The target is a bacterial MazF family transcriptional regulator.

Target sequence: MGTPAAGSVVLVPFPFSDLSQSKRRPAVVLAEAGRGDWILCQITSKAYADSRAVLLTDDDFECGSLRIESHARPAKLFTAHEGLFISEPGVLTAASLKRIRDTVVTVIQGKP

Starting minibinder sequence: GSSSSDDDDDEDDADWGAYGGNGGSKMSLKQARKFLKSNLREVKKLKKLAKKNNSPELTRLYLIEKSSYKSFLKAYEKYKRAQ

Backbone model:
Amino acid sequence: MGTPAAGSVVLVPFPFSDLSQSKRRPAVVLAEAGRGDWILCQITSKAYADSRAVLLTDDDFECGSLRIESHARPAKLFTAHEGLFISEPGVLTAASLKRIRDTVVTVIQGKP
Amino acid sequence: GSSSSDDDDDEDDADWGAYGGNGGSKMSLKQARKFLKSNLREVKKLKKLAKKNNSPELTRLYLIEKSSYKSFLKAYEKYKRAQ
Repeated sequence: MGTPAAGSVVLVPFPFSDLSQSKRRPAVVLAEAGRGDWILCQITSKAYADSRAVLLTDDDFECGSLRIESHARPAKLFTAHEGLFISEPGVLTAASLKRIRDTVVTVIQGKP
Repeated sequence: GSSSSDDDDDEDDADWGAYGGNGGSKMSLKQARKFLKSNLREVKKLKKLAKKNNSPELTRLYLIEKSSYKSFLKAYEKYKRAQ
């Protein structure tokens, strides 16, 4: 796997599995946080009636795919070190990354 | 408007493990603690930056990241208890 960059979609381990199977969740890399840390936007298969959710389909990927209709959640941001990234299923187009980033900005600005 | 209750669900049913090769390995407690450390490190940095710059935007980012950390910590403690 190459060096992560903004627009990369990565799998990150989540520590809340029931011990019989690990749970790994996709996330969009949005920006550097420094020293190998990256700000990520959670991806889910459900939108939960979230008006801010950004639909991701195969057309949103420049490379690769998640194979499942997915939703980026711009209000669900977290930070992780690149050493914890398990794999990179794909890379978003510049347009799709911009759409997610723009929505993140509206959330951070406190706009509806 | 009503406060957002915790309707956001960590029980995403999709099998994301298929994209990382053979999934199904148990996450170690050590890996879980490393994940939490990275989250907490950023939460602390954002808190400091938000105060220093008196920035509403950084404060909102801090609160969003803190919320994620709290969810991960809660899940970790449940996982640890089940060991």

All structures and changes in binding described here are computed predictions, not measurements.

## Mutant 1

Relative to the starting design, our first incumbent, Ser68→Lys with Ala75→Ile probably binds far worse. In the binder's third helix, Ser68 hydrogen bonds to the backbone of target Leu77 and sits against Phe78, while binder Ala75 meets target Phe16. The mutant cannot be placed reliably on the target. Larger side chains may crowd these spots, but neither mutation is tested alone.

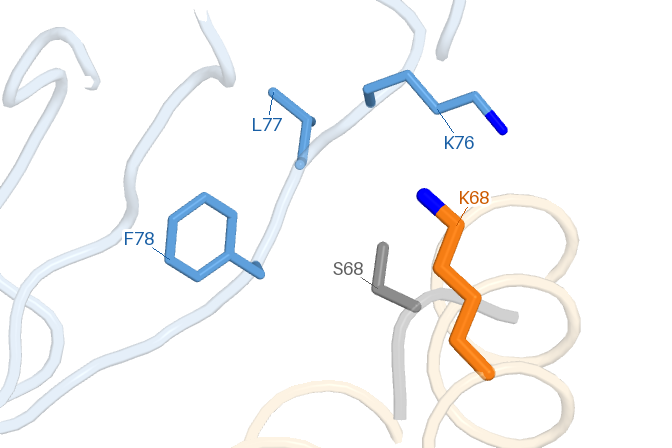
Ser68→Lys laid onto the incumbent's pose, with the old side chain gray, the new one orange and target Lys76, Leu77 and Phe78 blue. Each close-up shows one of several predicted models, with close polar atoms joined by dashes; the text follows the consensus of the predictions, so the two can differ.

## Mutant 2

Together, Asp9→Val, Glu42→Asp and Ala75→Val lower predicted affinity. Binder loop residue 9 loses its backbone hydrogen bond to target Tyr48, and residue 75 moves from target Phe16 to Leu19. Either change could matter. In the second helix, the shorter Asp42 still rests on target Thr79.

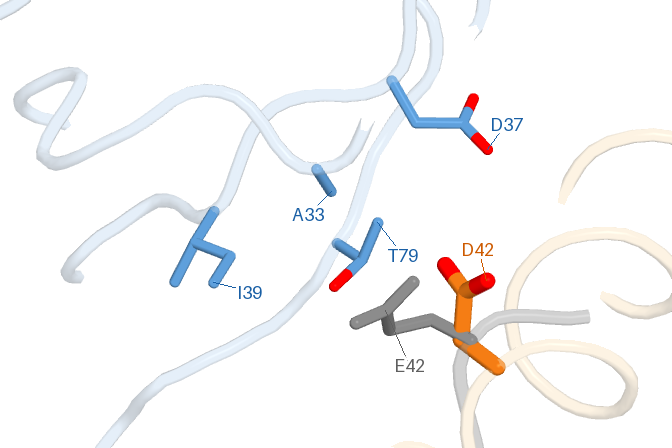
Glu42→Asp beside target Ala33, Asp37, Ile39 and Thr79.

## Mutant 3

Carrying Asp7→Asn, Asp9→Ser and Ser38→Thr, the binder is about unchanged in modelled binding, and the incumbent stays. Neither new loop residue holds a steady contact, which suggests that residue 9's bond to target Tyr48 is dispensable. In the second helix, residue 38 trades target Ala80 for Thr79.

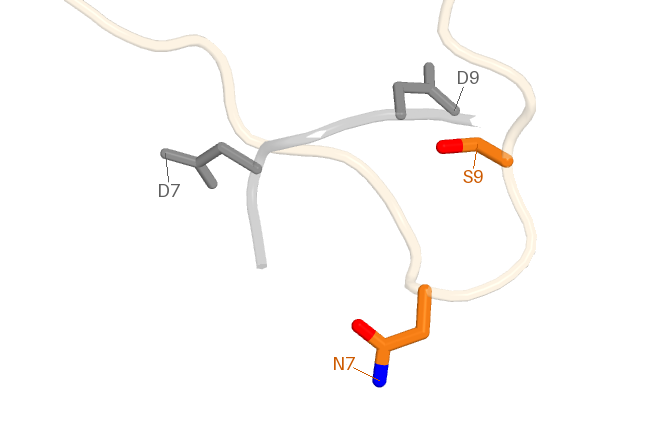
Asp9→Ser and Asp7→Asn, with the old binder laid onto the new pose and no target residue near enough to draw.

## Mutant 4

If Tyr19→Leu and Gly24→Ala are made, predicted binding is comparable, and neither is kept. In the binder's first helix, leucine loses the tyrosine's hydrogen bonds but still lies against target Leu66, Arg67 and Pro89, so nonpolar bulk may be enough here. Loop residue 24 only grazes the target in either form.

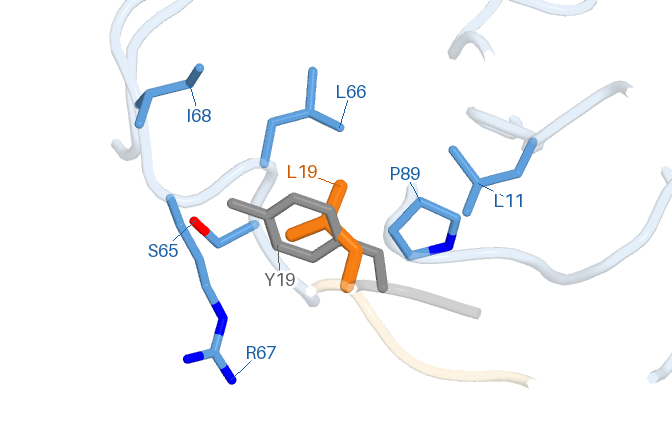
Tyr19→Leu among target Leu66, Arg67, Ile68 and Pro89.

## Mutant 5

Under Asp10→Ser and Tyr79→Met, computed binding is essentially unaffected, so the incumbent stands. Binder residue 10 keeps its hydrogen bond to target Arg25, which uses its backbone and so needs no aspartate, and adds contact with target Phe16. Near the end of the third helix, residue 79 lets go of target Leu19.

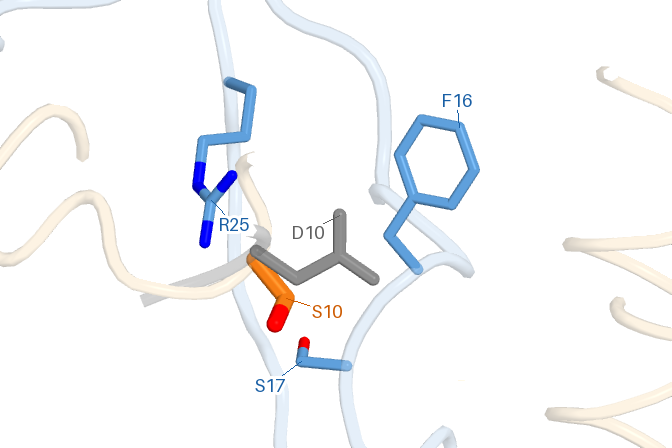
Asp10→Ser near target Phe16, Ser17 and Arg25.

## Mutant 6

Relative to the incumbent, Phe35→Tyr with Glu42→Arg is predicted to bind worse. Phe35, in the binder's second helix, fills a nonpolar patch of target Val12, Phe14, Pro15, Phe78, Ala80 and Leu84. Tyrosine retains only Ala80 and Leu84 and hydrogen bonds to the backbone of target Thr79, so its hydroxyl may suit the patch poorly. Binder Arg42 reaches target Ile39 and Thr79, but neighboring Arg41 loses its salt bridge to target Asp37, another possible cost.

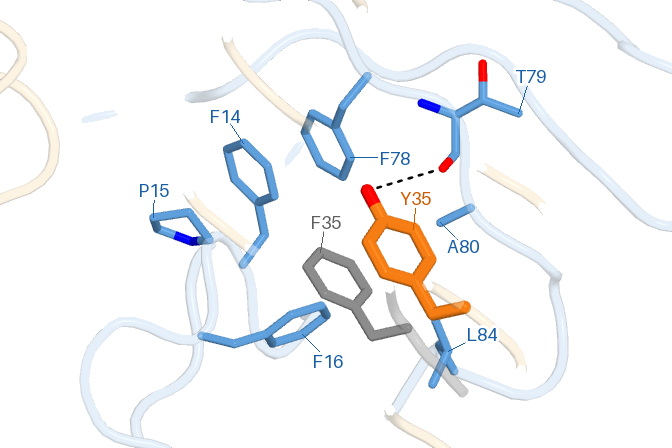
Phe35→Tyr with target Phe14, Pro15, Phe78, Thr79, Ala80 and Leu84.

## Mutant 7

Trp16→Tyr and Lys26→Arg leave predicted affinity about where it is, and are not kept. The smaller ring in the first helix holds on to target Pro26, Leu66 and Ile68 and adds Leu11, but leaves Arg24, Thr44 and Ser45. In the binder's loops, Arg26 meets target Ser20 and Asp13 pairs with target Lys23, perhaps offsetting those losses.

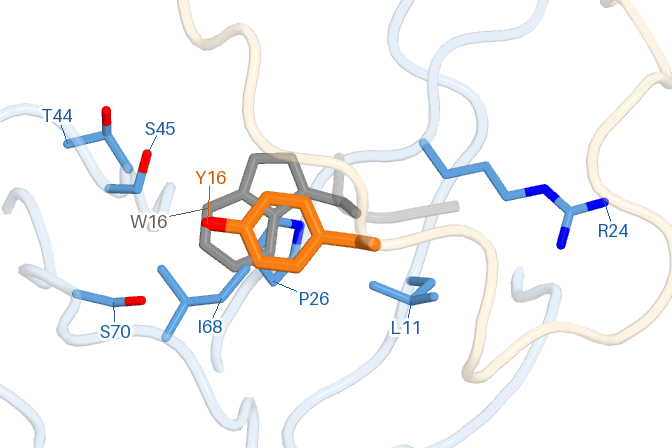
Trp16→Tyr with target Leu11, Arg24, Pro26 and Ile68.

## Mutant 8

Carrying Asp12→Ala and Glu42→Ala, the binder is improved in predicted binding and becomes the incumbent. Loop residue 12 gives up its hydrogen bonds to target Ser45, but binder Asp13 takes them over. Ala42 still rests on target Thr79, so that contact needs no long side chain. Shedding charge from a very acidic loop, or from the helix near target Asp37, may help, though the mutations' effects cannot be separated.

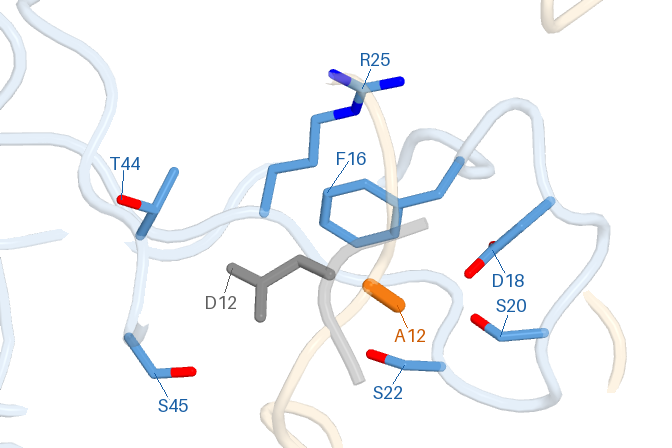
Asp12→Ala near target Asp18, Arg25, Thr44 and Ser45.

## Mutant 9

If Asp9→Glu, Asp10→Thr and Asp13→Glu are made, binding is expected to be poorer than the new incumbent's. Binder residue 10 loses a salt bridge to target Arg25, and residue 13 its hydrogen bonds to target Ser45. The binder shifts, and its Trp16 leaves target Pro26 and Leu66. Other acidic loop residues find partners, apparently without making up the difference.

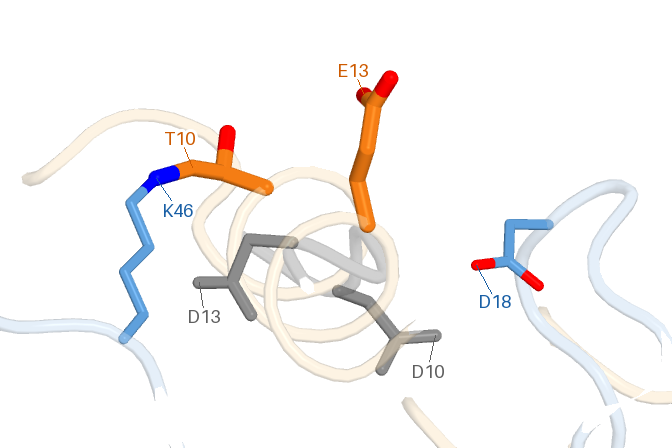
Asp13→Glu and Asp10→Thr near target Asp18 and Lys46, with the old binder laid onto the new pose.

## Mutant 10

Under Asp6→Asn, Lys34→Val and Ile64→Met, modelled binding is far worse. Binder residues 6 and 34 have only glancing contacts to lose. In the third helix, methionine keeps the isoleucine's contact with target Leu77 and extends to Ala75 and Val107. The contacts do not explain so large a drop.

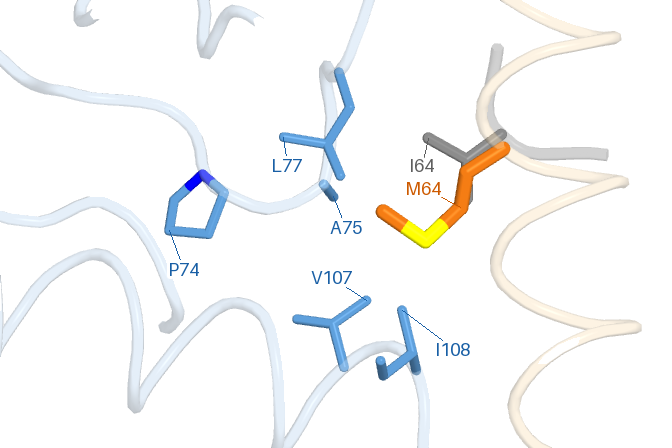
Ile64→Met among target Ala75, Leu77, Val107 and Ile108.

## Mutant 11

Relative to the incumbent, a binder with Asp6→Tyr, Leu61→Phe and Ile64→Arg is predicted to bind far worse. Binder Leu61 and Ile64 both lean on target Leu77, whereas Asp6 merely brushes the target. No dependable complex emerges for the mutant. A bulky ring and a charge beside that leucine are plausible causes.

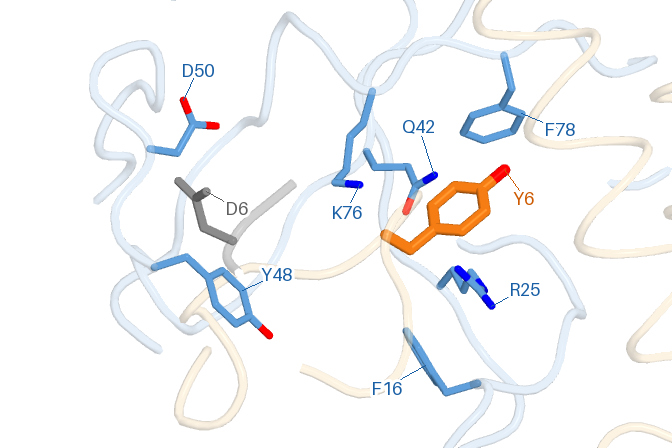
Asp6→Tyr laid onto the incumbent's pose, near target Phe16, Arg25, Tyr48 and Lys76.

## Mutant 12

The combination of Asp9→Glu, Ala12→Gly and Glu65→Gln sharply lowers predicted affinity. In the third helix, glutamine preserves the glutamate's packing against target Leu77 and Phe78 and its hydrogen bonds to Thr79. Binder Glu9 gains a backbone bond to target Arg25, Gly12 has no steady partner, and binder Ser38 loses its bond to target His81. These modest changes leave the size of the drop unexplained.

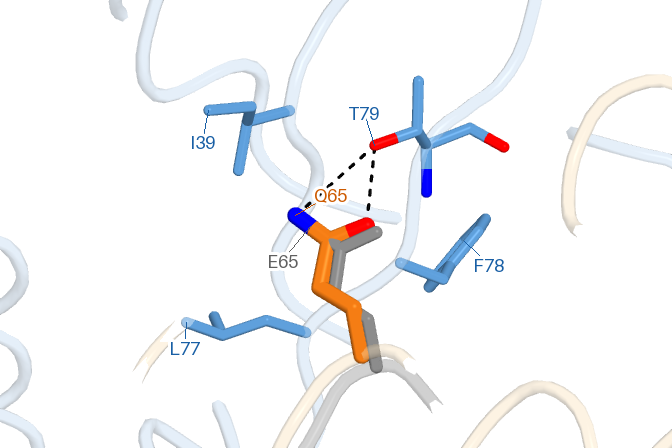
Glu65→Gln beside target Ile39, Leu77, Phe78 and Thr79.

## Mutant 13

Carrying Ala42→Met, Glu65→Thr and Tyr76→Phe, the binder is severely impaired in computed binding. The short Thr65 hardly reaches target Leu77 and loses Phe78 and Thr79. This may contribute, although mutant 12 also falls with those contacts intact. Binder Met42 stays on target Thr79, and binder Phe76 only skims target Leu19.

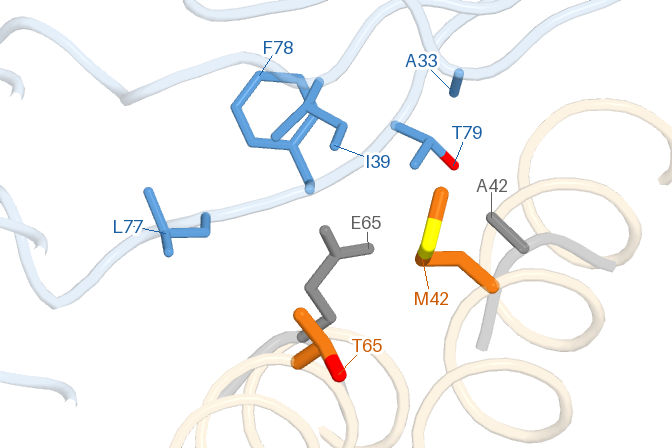
Glu65→Thr and Ala42→Met with target Ile39, Leu77, Phe78 and Thr79.

## Mutant 14

If Asp13→Gln, Ser38→Asp and Phe72→Leu are made, binding is expected to be much poorer. In the incumbent, Asp13 hydrogen bonds to target Ser45, Ser38 bonds to the backbone of target His81, and Phe72 in the third helix nestles against target Phe14 and Phe78. The mutant's placement is too uncertain to show whether polar or aromatic contacts are the problem.

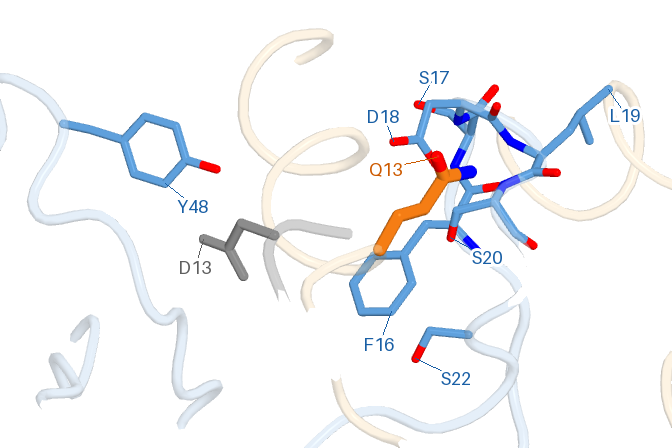
Asp13→Gln laid onto the incumbent's pose, near target Phe16, Ser17, Asp18 and Tyr48.

## Mutant 15

Under Ala14→Phe and Leu61→Asn, predicted binding is far worse. Binder Ala14 lies at the fringe of target Ser45 and Ile68, and binder Leu61 covers target Leu77. With no trustworthy bound structure, we can only infer that the ring may not fit, or that a polar amide is a poor partner for leucine.

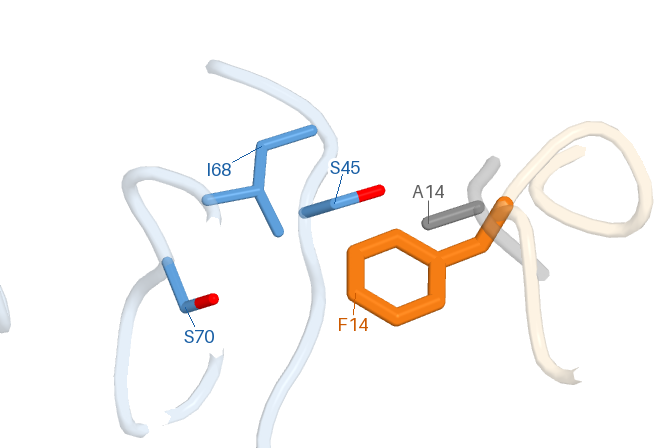
Ala14→Phe near target Ser45, Ile68 and Ser70.

## Mutant 16

Relative to the incumbent, Trp16→Tyr with Gly20→Asp and Gln31→Glu is predicted to bind better, and all three are carried forward. Binder residues 20 and 31 previously made little or no contact. Now both form salt bridges with target Arg24, from the first and second helices. Binder Tyr16 sits on target Pro26, Leu66 and Ile68 and hydrogen bonds to Ser70, while the backbones of binder Ser25 and Met27 pair with those of target Arg24 and Ser22.

Because Trp16→Tyr also appears in the neutral mutant 7, the new acids are a plausible source of the gain, but no mutant isolates them.

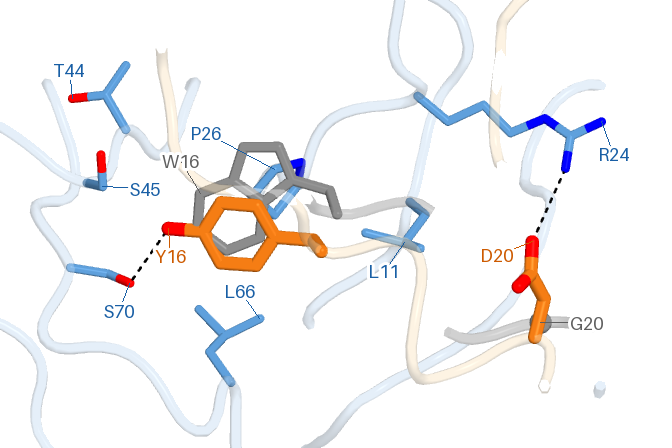
Trp16→Tyr and Gly20→Asp with target Arg24, Pro26, Leu66 and Ser70.

## Mutant 17

Asp13→Ala, Phe35→Leu and Glu65→Ile keep predicted affinity about level with the new incumbent, which stays. Binder residue 13 exchanges a polar network, including target Arg25 and Ser45, for contact with Phe16. Leu35 covers less of the nonpolar patch, and Ile65 lies on target Leu77 and Phe78 without bonding to Thr79. Binder Asp9 picks up target Thr44 and Arg73, so the loop may compensate by rearranging.

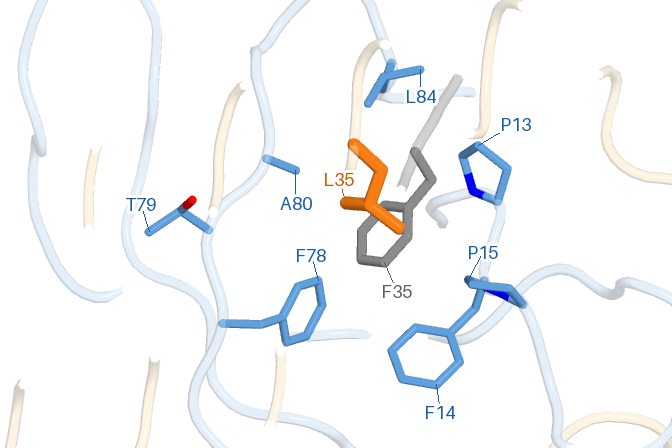
Phe35→Leu with target Phe14, Pro15, Phe78, Ala80 and Leu84.

## Mutant 18

Carrying Ser5→Thr, Glu11→Thr and Arg60→Tyr, the binder is impaired in modelled binding. Its residue 5 still has no steady contact, and Thr11 gains a hydrogen bond to target Lys46. In the third helix, Tyr60 covers target Ile108, Gln109 and Gly110 as arginine does. Binder Ser38 loses target His81 and binder Phe72 loses target Gln42, but the contacts point to no clear cause.

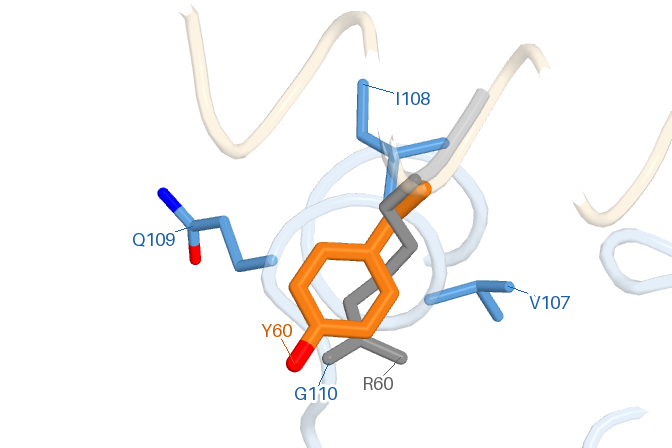
Arg60→Tyr beside target Val107, Ile108, Gln109 and Gly110.

## The resulting design

The best design is mutant 16, predicted to bind far better than the start. It carries Asp12→Ala, Trp16→Tyr, Gly20→Asp, Gln31→Glu and Glu42→Ala.

Final sequence: GSSSSDDDDDEADADYGAYDGNGGSKMSLKEARKFLKSNLRAVKKLKKLAKKNNSPELTRLYLIEKSSYKSFLKAYEKYKRAQ

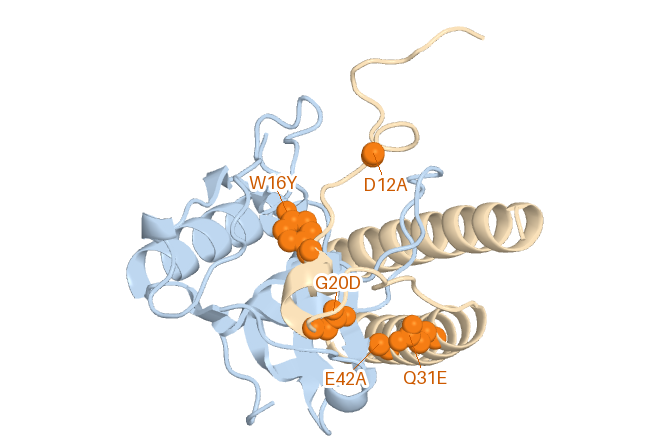
The final complex, with the target pale blue, the binder pale orange and side chains that differ from the start as orange spheres.

## What the target wants

The predictions favor nonpolar cover for target Phe14, Pro15 and Phe78, supplied by binder Phe35 and Phe72, and aliphatic residues near target Leu77, here Leu61 and Ile64. Around target Leu66, binder position 16 accepts tryptophan or tyrosine, and position 19 tyrosine or leucine. The predicted gains come with acids at binder positions 20 and 31 facing target Arg24, alongside Tyr16, and with alanines at 12 and 42.

Along target Leu77 to Thr79, the favored binder has a small Ser68 and a Glu65 that both bond to the backbone, although isoleucine at 65 is tolerated together with Leu35 and Ala13. The acidic loop can swap partners around target Arg25, Ser45 and Arg73.

Since every mutant combines mutations, the warnings are tentative. The predictions disfavor lysine at binder position 68, tyrosine at 35, replacing Leu61 or Ile64, and glutamine or threonine at 65.